Q: A tryptophan sits on a strand of the target, a bacterial cytoplasmic protein, in the site covered by a nanobody binder.

The target is: MSGHRDPGLDTLLDLDGQMLFVDPEGGHWVKFIVTRVPASPEKPHGLDYSLTLHGPSGERLVGFDNAHPVGRGRRGEPMDHRHRLQTVKPYAYEDAATLLADFWQAVDAVLKERGAL

The starting nanobody is: QVQLVESGGGLVQPGGSLRLSCVASGFAFSDYSGLTVGWFRQAPGKEREGLSLINVGPSGGTSYSDSVKGRFTISRDNAKNTVYLQMNSLKPEDTAVYYCVANGFVGSREFDYWGQGTQVTVSS

Computed backbone of the complex, before any changes:
């Protein structure tokens, strides 16, 4: 029986497939896709995840995912990254609780910038 | 070729009901675990507004905006590659073009397809 080595992992996995509107006028929503995968150099935490915020035209405004290398990323390195509009940056995965907190902080920031909160 | 086609719109009196259908072709709902289909609307002079979302994968999770919760119900029939929006207790402010949207991933690439829209007019 495995112990808990990743704080918040059960919470993150329970979000898989969930979506919710995050502003009063229903213009913005978040979507969570999370599955377990075999651990690898590219996915050392053993997860496939995509946490996204979408706007009124369906456009992705925020994204945290690890499905592919971005830009000129090196082979064998973790594929975790985050999106803000067209900007993509590497993301240093620590644990699921930190990932969720960072995601919600990014969502709140974008919603405030767009006047949706 | 991916297509979403809405139908079921029309003219209805306040308090009435309509059922919208969104038929997808060019992909199968059953091939995806994280595919989201949703209903949005846009009234003249207003921004597009999200109404309801459904995960057409195994989870079947749904979500509603506050403006339609309790009056609208989203559902799916994966065998027909179709999502429905049952709209009850319709009000004049529900008058809009209603769009079906599919959002998901193919590998690492997000896709986002919209239908052509169907007009709903609620008028006494």
């Amino acid at each position: 029986m495995s112990g808990h080595r990743d704080p918040g992992l059960d919470t993150l996995l329970d979000l898989d497939g969930q979506m919710l509107f995050v502003d009063p006028e229903g213009g913005h929503w978040v979507k969570f896709i999370v599955t377990r995968v075999p651990a690898s150099p590219e996915k050392p935490h053993g997860l496939d995840y995509s946490l996204t915020l979408h706007g009124p035209s369906g456009e992705r405004l925020v994204g945290f995912d690890n499905a592919h290398p971005v830009g000129r990323g090196r082979r064998g390195e973790p594929m975790d990254h985050r999106h803000r509009l067209q900007t993509v940056k590497p993301y240093a995965y620590e644990d699921a609780a930190t990932l969720l907190a960072d995601f919600w902080q990014a969502v709140d920031a974008v919603l405030k910038e767009r006047g949706a909160l | 070729q991916v297509q979403l086609v809405e139908s079921g719109g029309g003219l209805v009196q306040p308090g009435g009901s309509l059922r919208l259908s969104c038929v997808a072709s060019g992909f199968a709902f059953s091939d995806y675990s994280g595919l989201t289909v949703g209903w949005f609307r846009q009234a003249p002079g207003k921004e597009r507004e999200g109404l309801s979302l459904i995960n057409v994968g195994p989870s079947g999770g749904t979500s509603y905006s506050d403006s339609v919760k309790g009056r609208f119900t989203i559902s799916r029939d994966n065998a027909k590659n179709t999502v429905y929006l049952q709209m009850n207790s319709l009000k004049p402010e529900d008058t809009a073009v209603y769009y079906c949207v599919a959002n998901g991933f193919v590998g690492s690439r997000e896709f986002d397809y919209w239908g052509q829209g169907t007009q709903v007019t609620v008028s006494s």

With each chain numbered sequentially, how do they meet around that residue?

A: Every structure and outcome here is a computed prediction, untested by experiment. The tryptophan, target Trp29, forms a hydrophobic patch with Met19 and Phe21, near Lys31. The binder's CDR1, CDR2 and framework lie against these strands, while its CDR3 touches Lys31 and reaches the target loops carrying Gly58, Arg60 and His68. Each step makes one mutation in the template, meaning the best design so far.

Q: Is binding to the target preserved in the E110T variant?

A: No, predicted binding is reduced, so the template stays. In CDR3, Glu110 hydrogen-bonds to target His54 and forms a salt bridge with Arg60. The variant cannot be placed reliably on the target, so its contacts are unknown. A short, branched threonine may be unable to reach polar partners here.

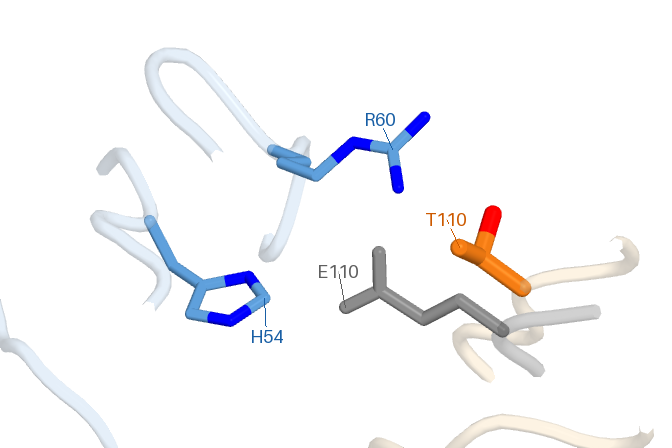
The E110T site, with the old side chain gray, the new one orange, and target His54 and Arg60 blue. Here and below, any dashes link polar atoms that lie close in one sampled model; the text goes by what most predictions agree on, which may be fewer bonds.

Q: Does F105Q weaken the interaction?

A: No, the modelled interaction tightens, and the mutation joins the template. Phe105 in CDR3 only grazes target Ser50 and Thr52, whereas glutamine hydrogen-bonds to Ser50. An amide probably suits these hydroxyl groups better than an aromatic ring does. The gain comes even though binder Thr36 stops packing against target Lys31, and binder Phe40 against Trp29.

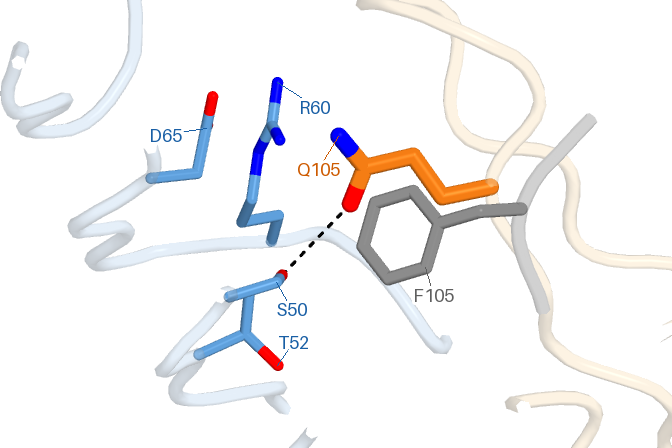
F105Q beside target Ser50, Thr52, Arg60 and Asp65.

Q: Does L53V favour binding or disfavour it?

A: It disfavours binding in the prediction and is dropped. Leu53 in CDR2 rests on the target's Met19, Phe21 and Trp29. No dependable bound arrangement emerges with valine, which is also hydrophobic but perhaps too short to span the patch.

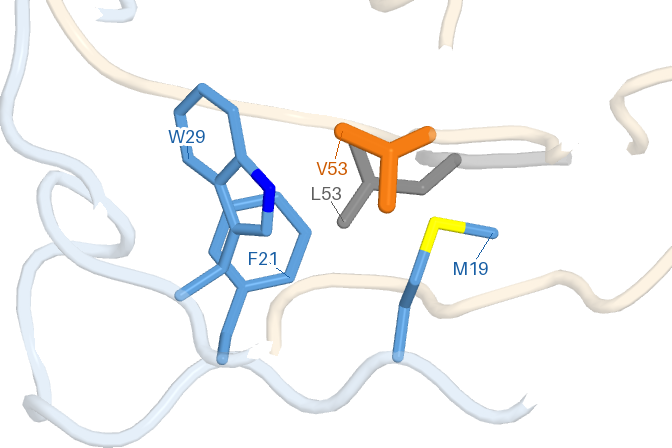
L53V with target Met19, Phe21 and Trp29.

Q: Tell me what G34D does to affinity for the target.

A: It raises predicted affinity and is carried forward. Gly34 in CDR1 hydrogen-bonds through its backbone to target Lys31, while aspartate instead lies against Ile33. A small side chain may add useful surface contact, though nothing in these contacts explains a preference for negative charge.

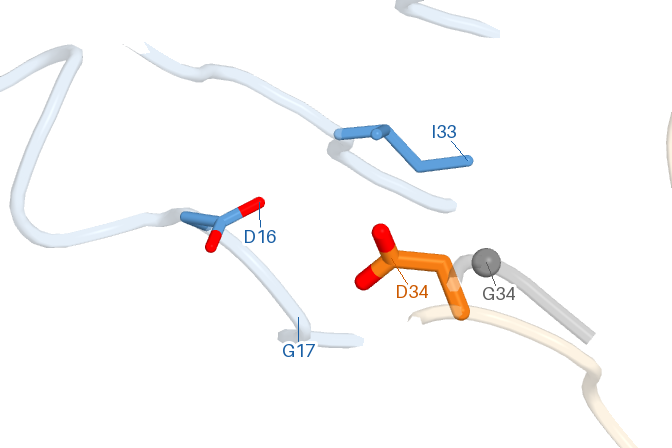
G34D near target Asp16, Gly17 and Ile33.

Q: Is binding preserved with G61N?

A: It is predicted to be preserved and improved, so Asn61 enters the template. Gly61 in CDR2 merely brushes target Met19. Asparagine settles against target Gly17 and hydrogen-bonds to its backbone, and binder Asn55 picks up a bond to that backbone too. The amides seem well suited to the main chain that a glycine leaves accessible.

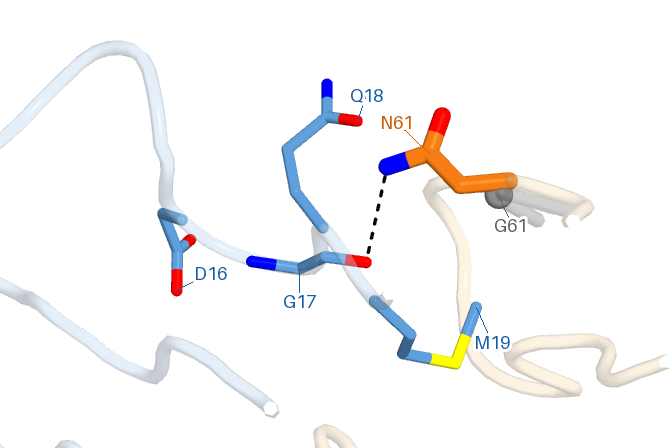
G61N alongside target Asp16, Gly17, Gln18 and Met19.

Q: Does N61S then weaken the interaction?

A: No, the computed interaction is essentially unaffected, and the template keeps Asn61. Serine moves the hydrogen bond and packing from target Gly17 to neighbouring Gln18. Either small polar residue can apparently find a partner along this strand.

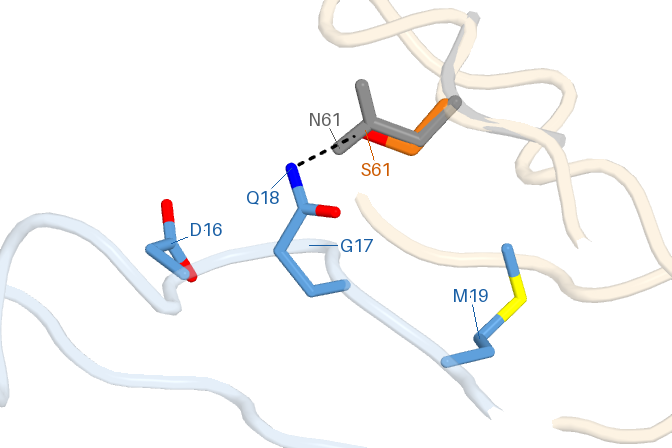
N61S with the target stretch from Asp16 to Met19.

Q: Does S108G favour binding or disfavour it?

A: Neither, it seems from the prediction, and Ser108 stays. This CDR3 serine leans on target His68, which glycine hardly reaches. Meanwhile, binder Thr36 gains a hydrogen bond to target Lys31. The His68 contact may be worth little, or the added bond may offset its loss.

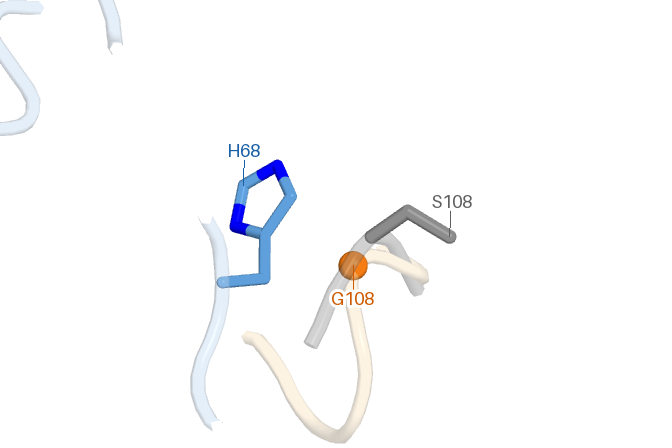
S108G near target His68, with the old binder laid onto the new pose.

Q: What does L53F do to affinity?

A: It lowers predicted affinity sharply, so Leu53 remains. Leucine fits against target Met19, Phe21 and Trp29, but the phenylalanine variant has no trustworthy placement to inspect. Its rigid ring may be too bulky. Taken with valine, this suggests that the patch selects for shape as well as hydrophobicity.

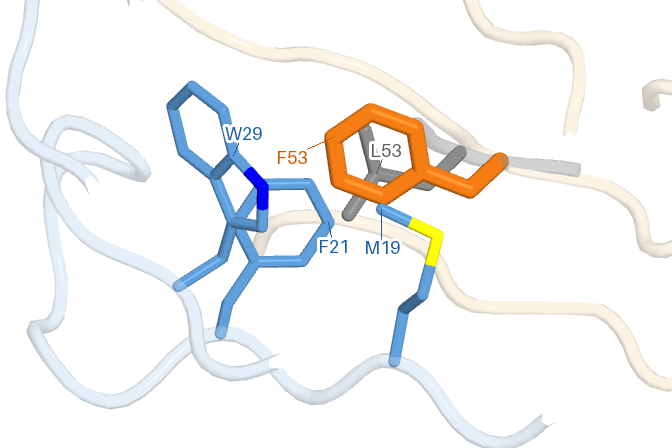
L53F with target Met19, Phe21 and Trp29.

Q: Is binding preserved in the T36V variant?

A: Yes, predicted binding is essentially preserved, and the template is unchanged. Thr36 in CDR1 sits against target Met19 and Trp29, as does valine. Swapping the hydroxyl for a methyl keeps the branched shape, which is probably what this hydrophobic surface uses.

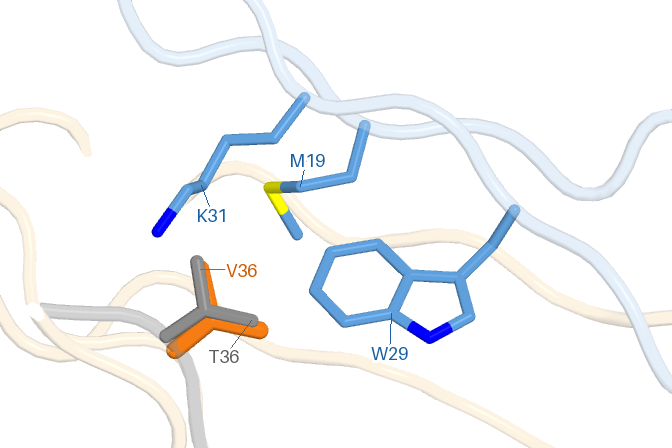
T36V beside target Met19, Trp29 and Lys31.

Q: Does D34F weaken the interaction?

A: Yes, it greatly weakens the modelled interaction and is discarded. Binder Asp34 touches target Ile33, while phenylalanine spreads over Gly17, Met19 and Lys31 as well. The broader contact does not explain the loss. One possibility is that the ring crowds a region where the binder's polar groups meet Gly17 and Lys31.

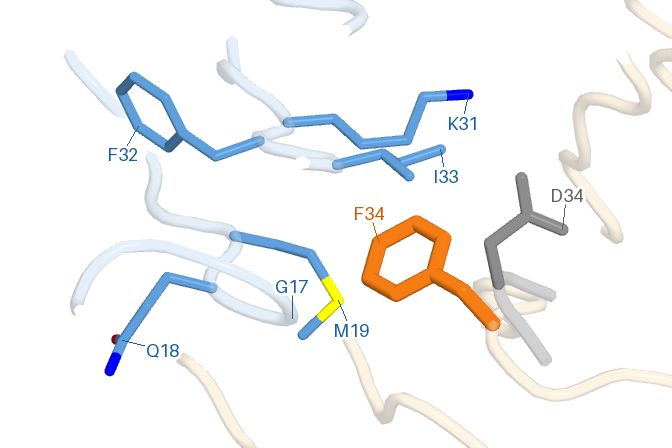
D34F among target Gly17, Met19, Lys31 and Ile33.

Q: Does E110N favour binding or disfavour it?

A: Neither, as far as the prediction shows, so Glu110 stays. Asparagine gives up the bond to target His54 and the salt bridge, but still lies against Arg60 and hydrogen-bonds to the Gly58 backbone. Elsewhere, binder Asn103 also bonds to that backbone, binder Asp34 and Thr36 gain bonds to Lys31, and binder Asn55 loses its bond to Gly17. The charge thus looks dispensable when other polar contacts replace it, something threonine may not manage.

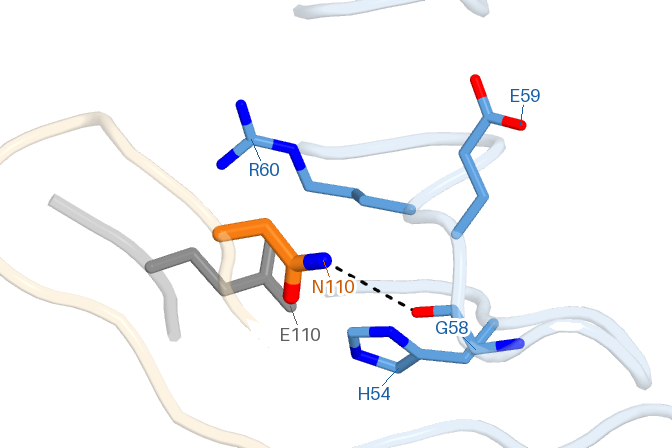
E110N with target His54, Gly58, Glu59 and Arg60.

Q: Tell me what N103S does to affinity.

A: It lowers computed affinity by a large margin and is not kept. Asn103 in CDR3 rests on target Trp29 and hydrogen-bonds to Lys31 through both backbone and side chain. Serine retains the packing and the backbone bond but loses the side-chain bond, presumably for lack of reach. Binder Phe40 regains contact with Trp29, which appears not to compensate.

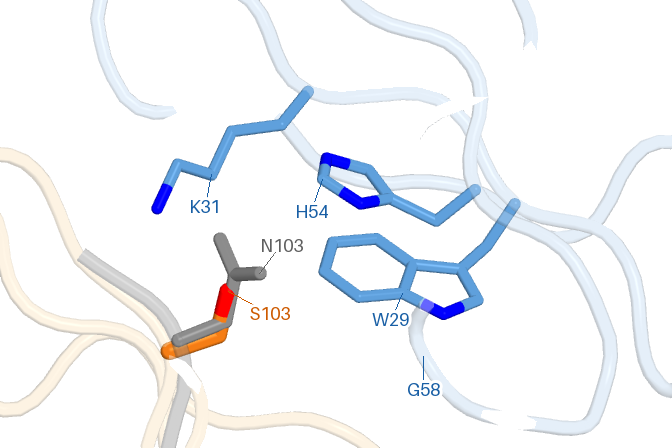
N103S near target Trp29, Lys31, His54 and Gly58.

Q: Is binding preserved with S108W?

A: Yes, it is expected to be essentially preserved, and the template keeps serine. Tryptophan lies against target His68 just as serine does, with no new partner for its large ring. Since glycine is also tolerated, size seems to matter little at this position.

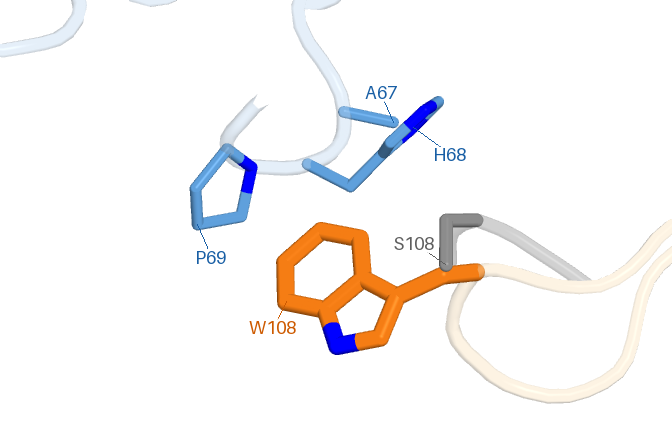
S108W beside target Ala67, His68 and Pro69.

Q: Does G104L weaken the interaction?

A: No, the predicted interaction is essentially unaffected, and Gly104 stays. This CDR3 glycine skims target Lys31, and leucine finds no consistent contact at all, so its hydrophobic bulk seems to go unused. The binder's Asp34 backbone and Thr36 gain hydrogen bonds to Lys31, without a net benefit.

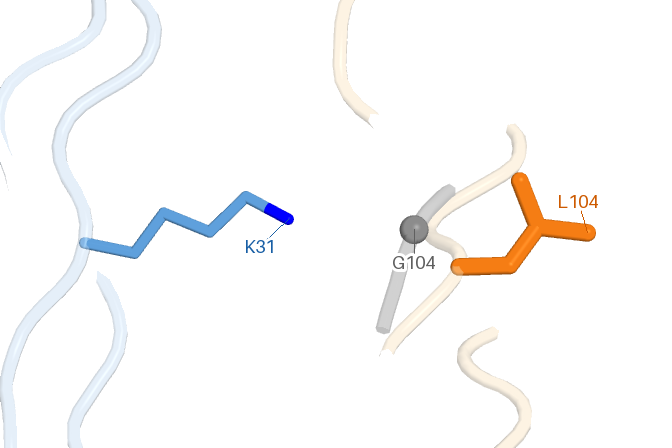
G104L with target Lys31.

Q: Does D112G favour binding or disfavour it?

A: It strongly disfavours predicted binding, so Asp112 remains. This CDR3 aspartate sits against target Gly58. Glycine has no lasting contact with the target, and binder Asn55 also loses its bond to Gly17. These losses seem modest for so large a drop, and glycine's flexibility may additionally unsettle the loop.

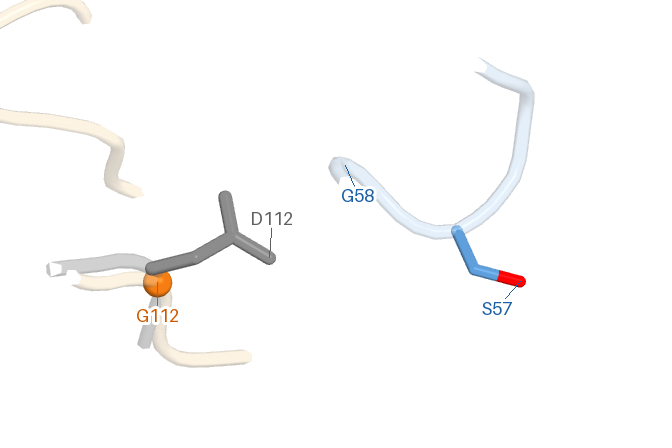
D112G beside target Ser57 and Gly58.

Q: What does N55I do to affinity?

A: It lowers predicted affinity and is left out. Asn55 in CDR2 hydrogen-bonds to the target's Gly17 backbone and touches Met19. Isoleucine touches both residues, but its side chain cannot form that bond. Binder Asp34 and Thr36 gain bonds to Lys31, and binder Ser63 meets Met19, yet the design still suffers. The E110N variant loses the same Gly17 bond without harm, so the cost may lie partly in putting a branched, nonpolar group against the polar backbone.

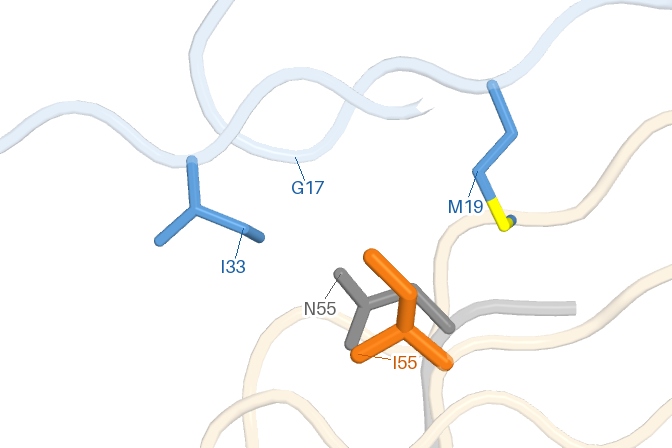
N55I with target Gly17, Met19 and Ile33.

Q: Which design is best overall?

A: The template carrying F105Q, G34D and G61N. It is predicted to bind far better than the starting nanobody, with moderate confidence in the modelled interface.

Its sequence is: QVQLVESGGGLVQPGGSLRLSCVASGFAFSDYSDLTVGWFRQAPGKEREGLSLINVGPSGNTSYSDSVKGRFTISRDNAKNTVYLQMNSLKPEDTAVYYCVANGQVGSREFDYWGQGTQVTVSS

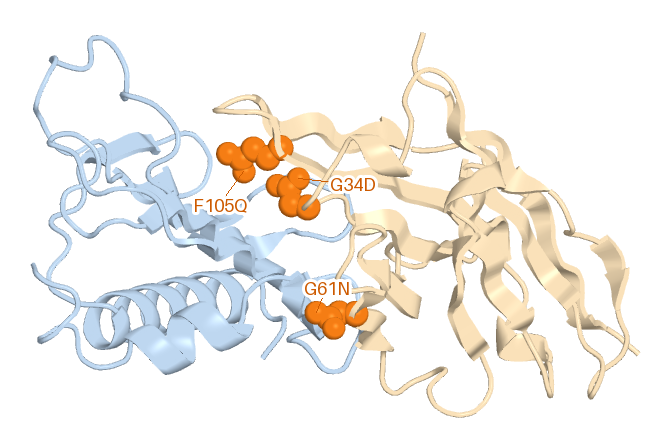
The whole final complex, with the target pale blue, the binder pale orange, and the side chains from G34D, G61N and F105Q as orange spheres.

Q: What does this target want from a binder?

A: The predictions favour a well-fitted hydrophobic centre with polar side chains around it. Binder Leu53 covers target Met19, Phe21 and Trp29, with threonine or valine alongside at position 36. Around that centre they favour amides: binder Asn103 for target Lys31, Gln105 for Ser50, and Asn55 and Asn61 for the Gly17 backbone, although serine serves about as well at 61.

They also favour aspartate at binder position 34, against target Ile33, and at 112, against Gly58. Position 110 takes glutamate or asparagine beside target Arg60, while 104 and 108 tolerate the changes in size tried. The binder substitutions to avoid, on these predictions, are valine or phenylalanine at 53, phenylalanine at 34, isoleucine at 55, serine at 103, threonine at 110 and glycine at 112.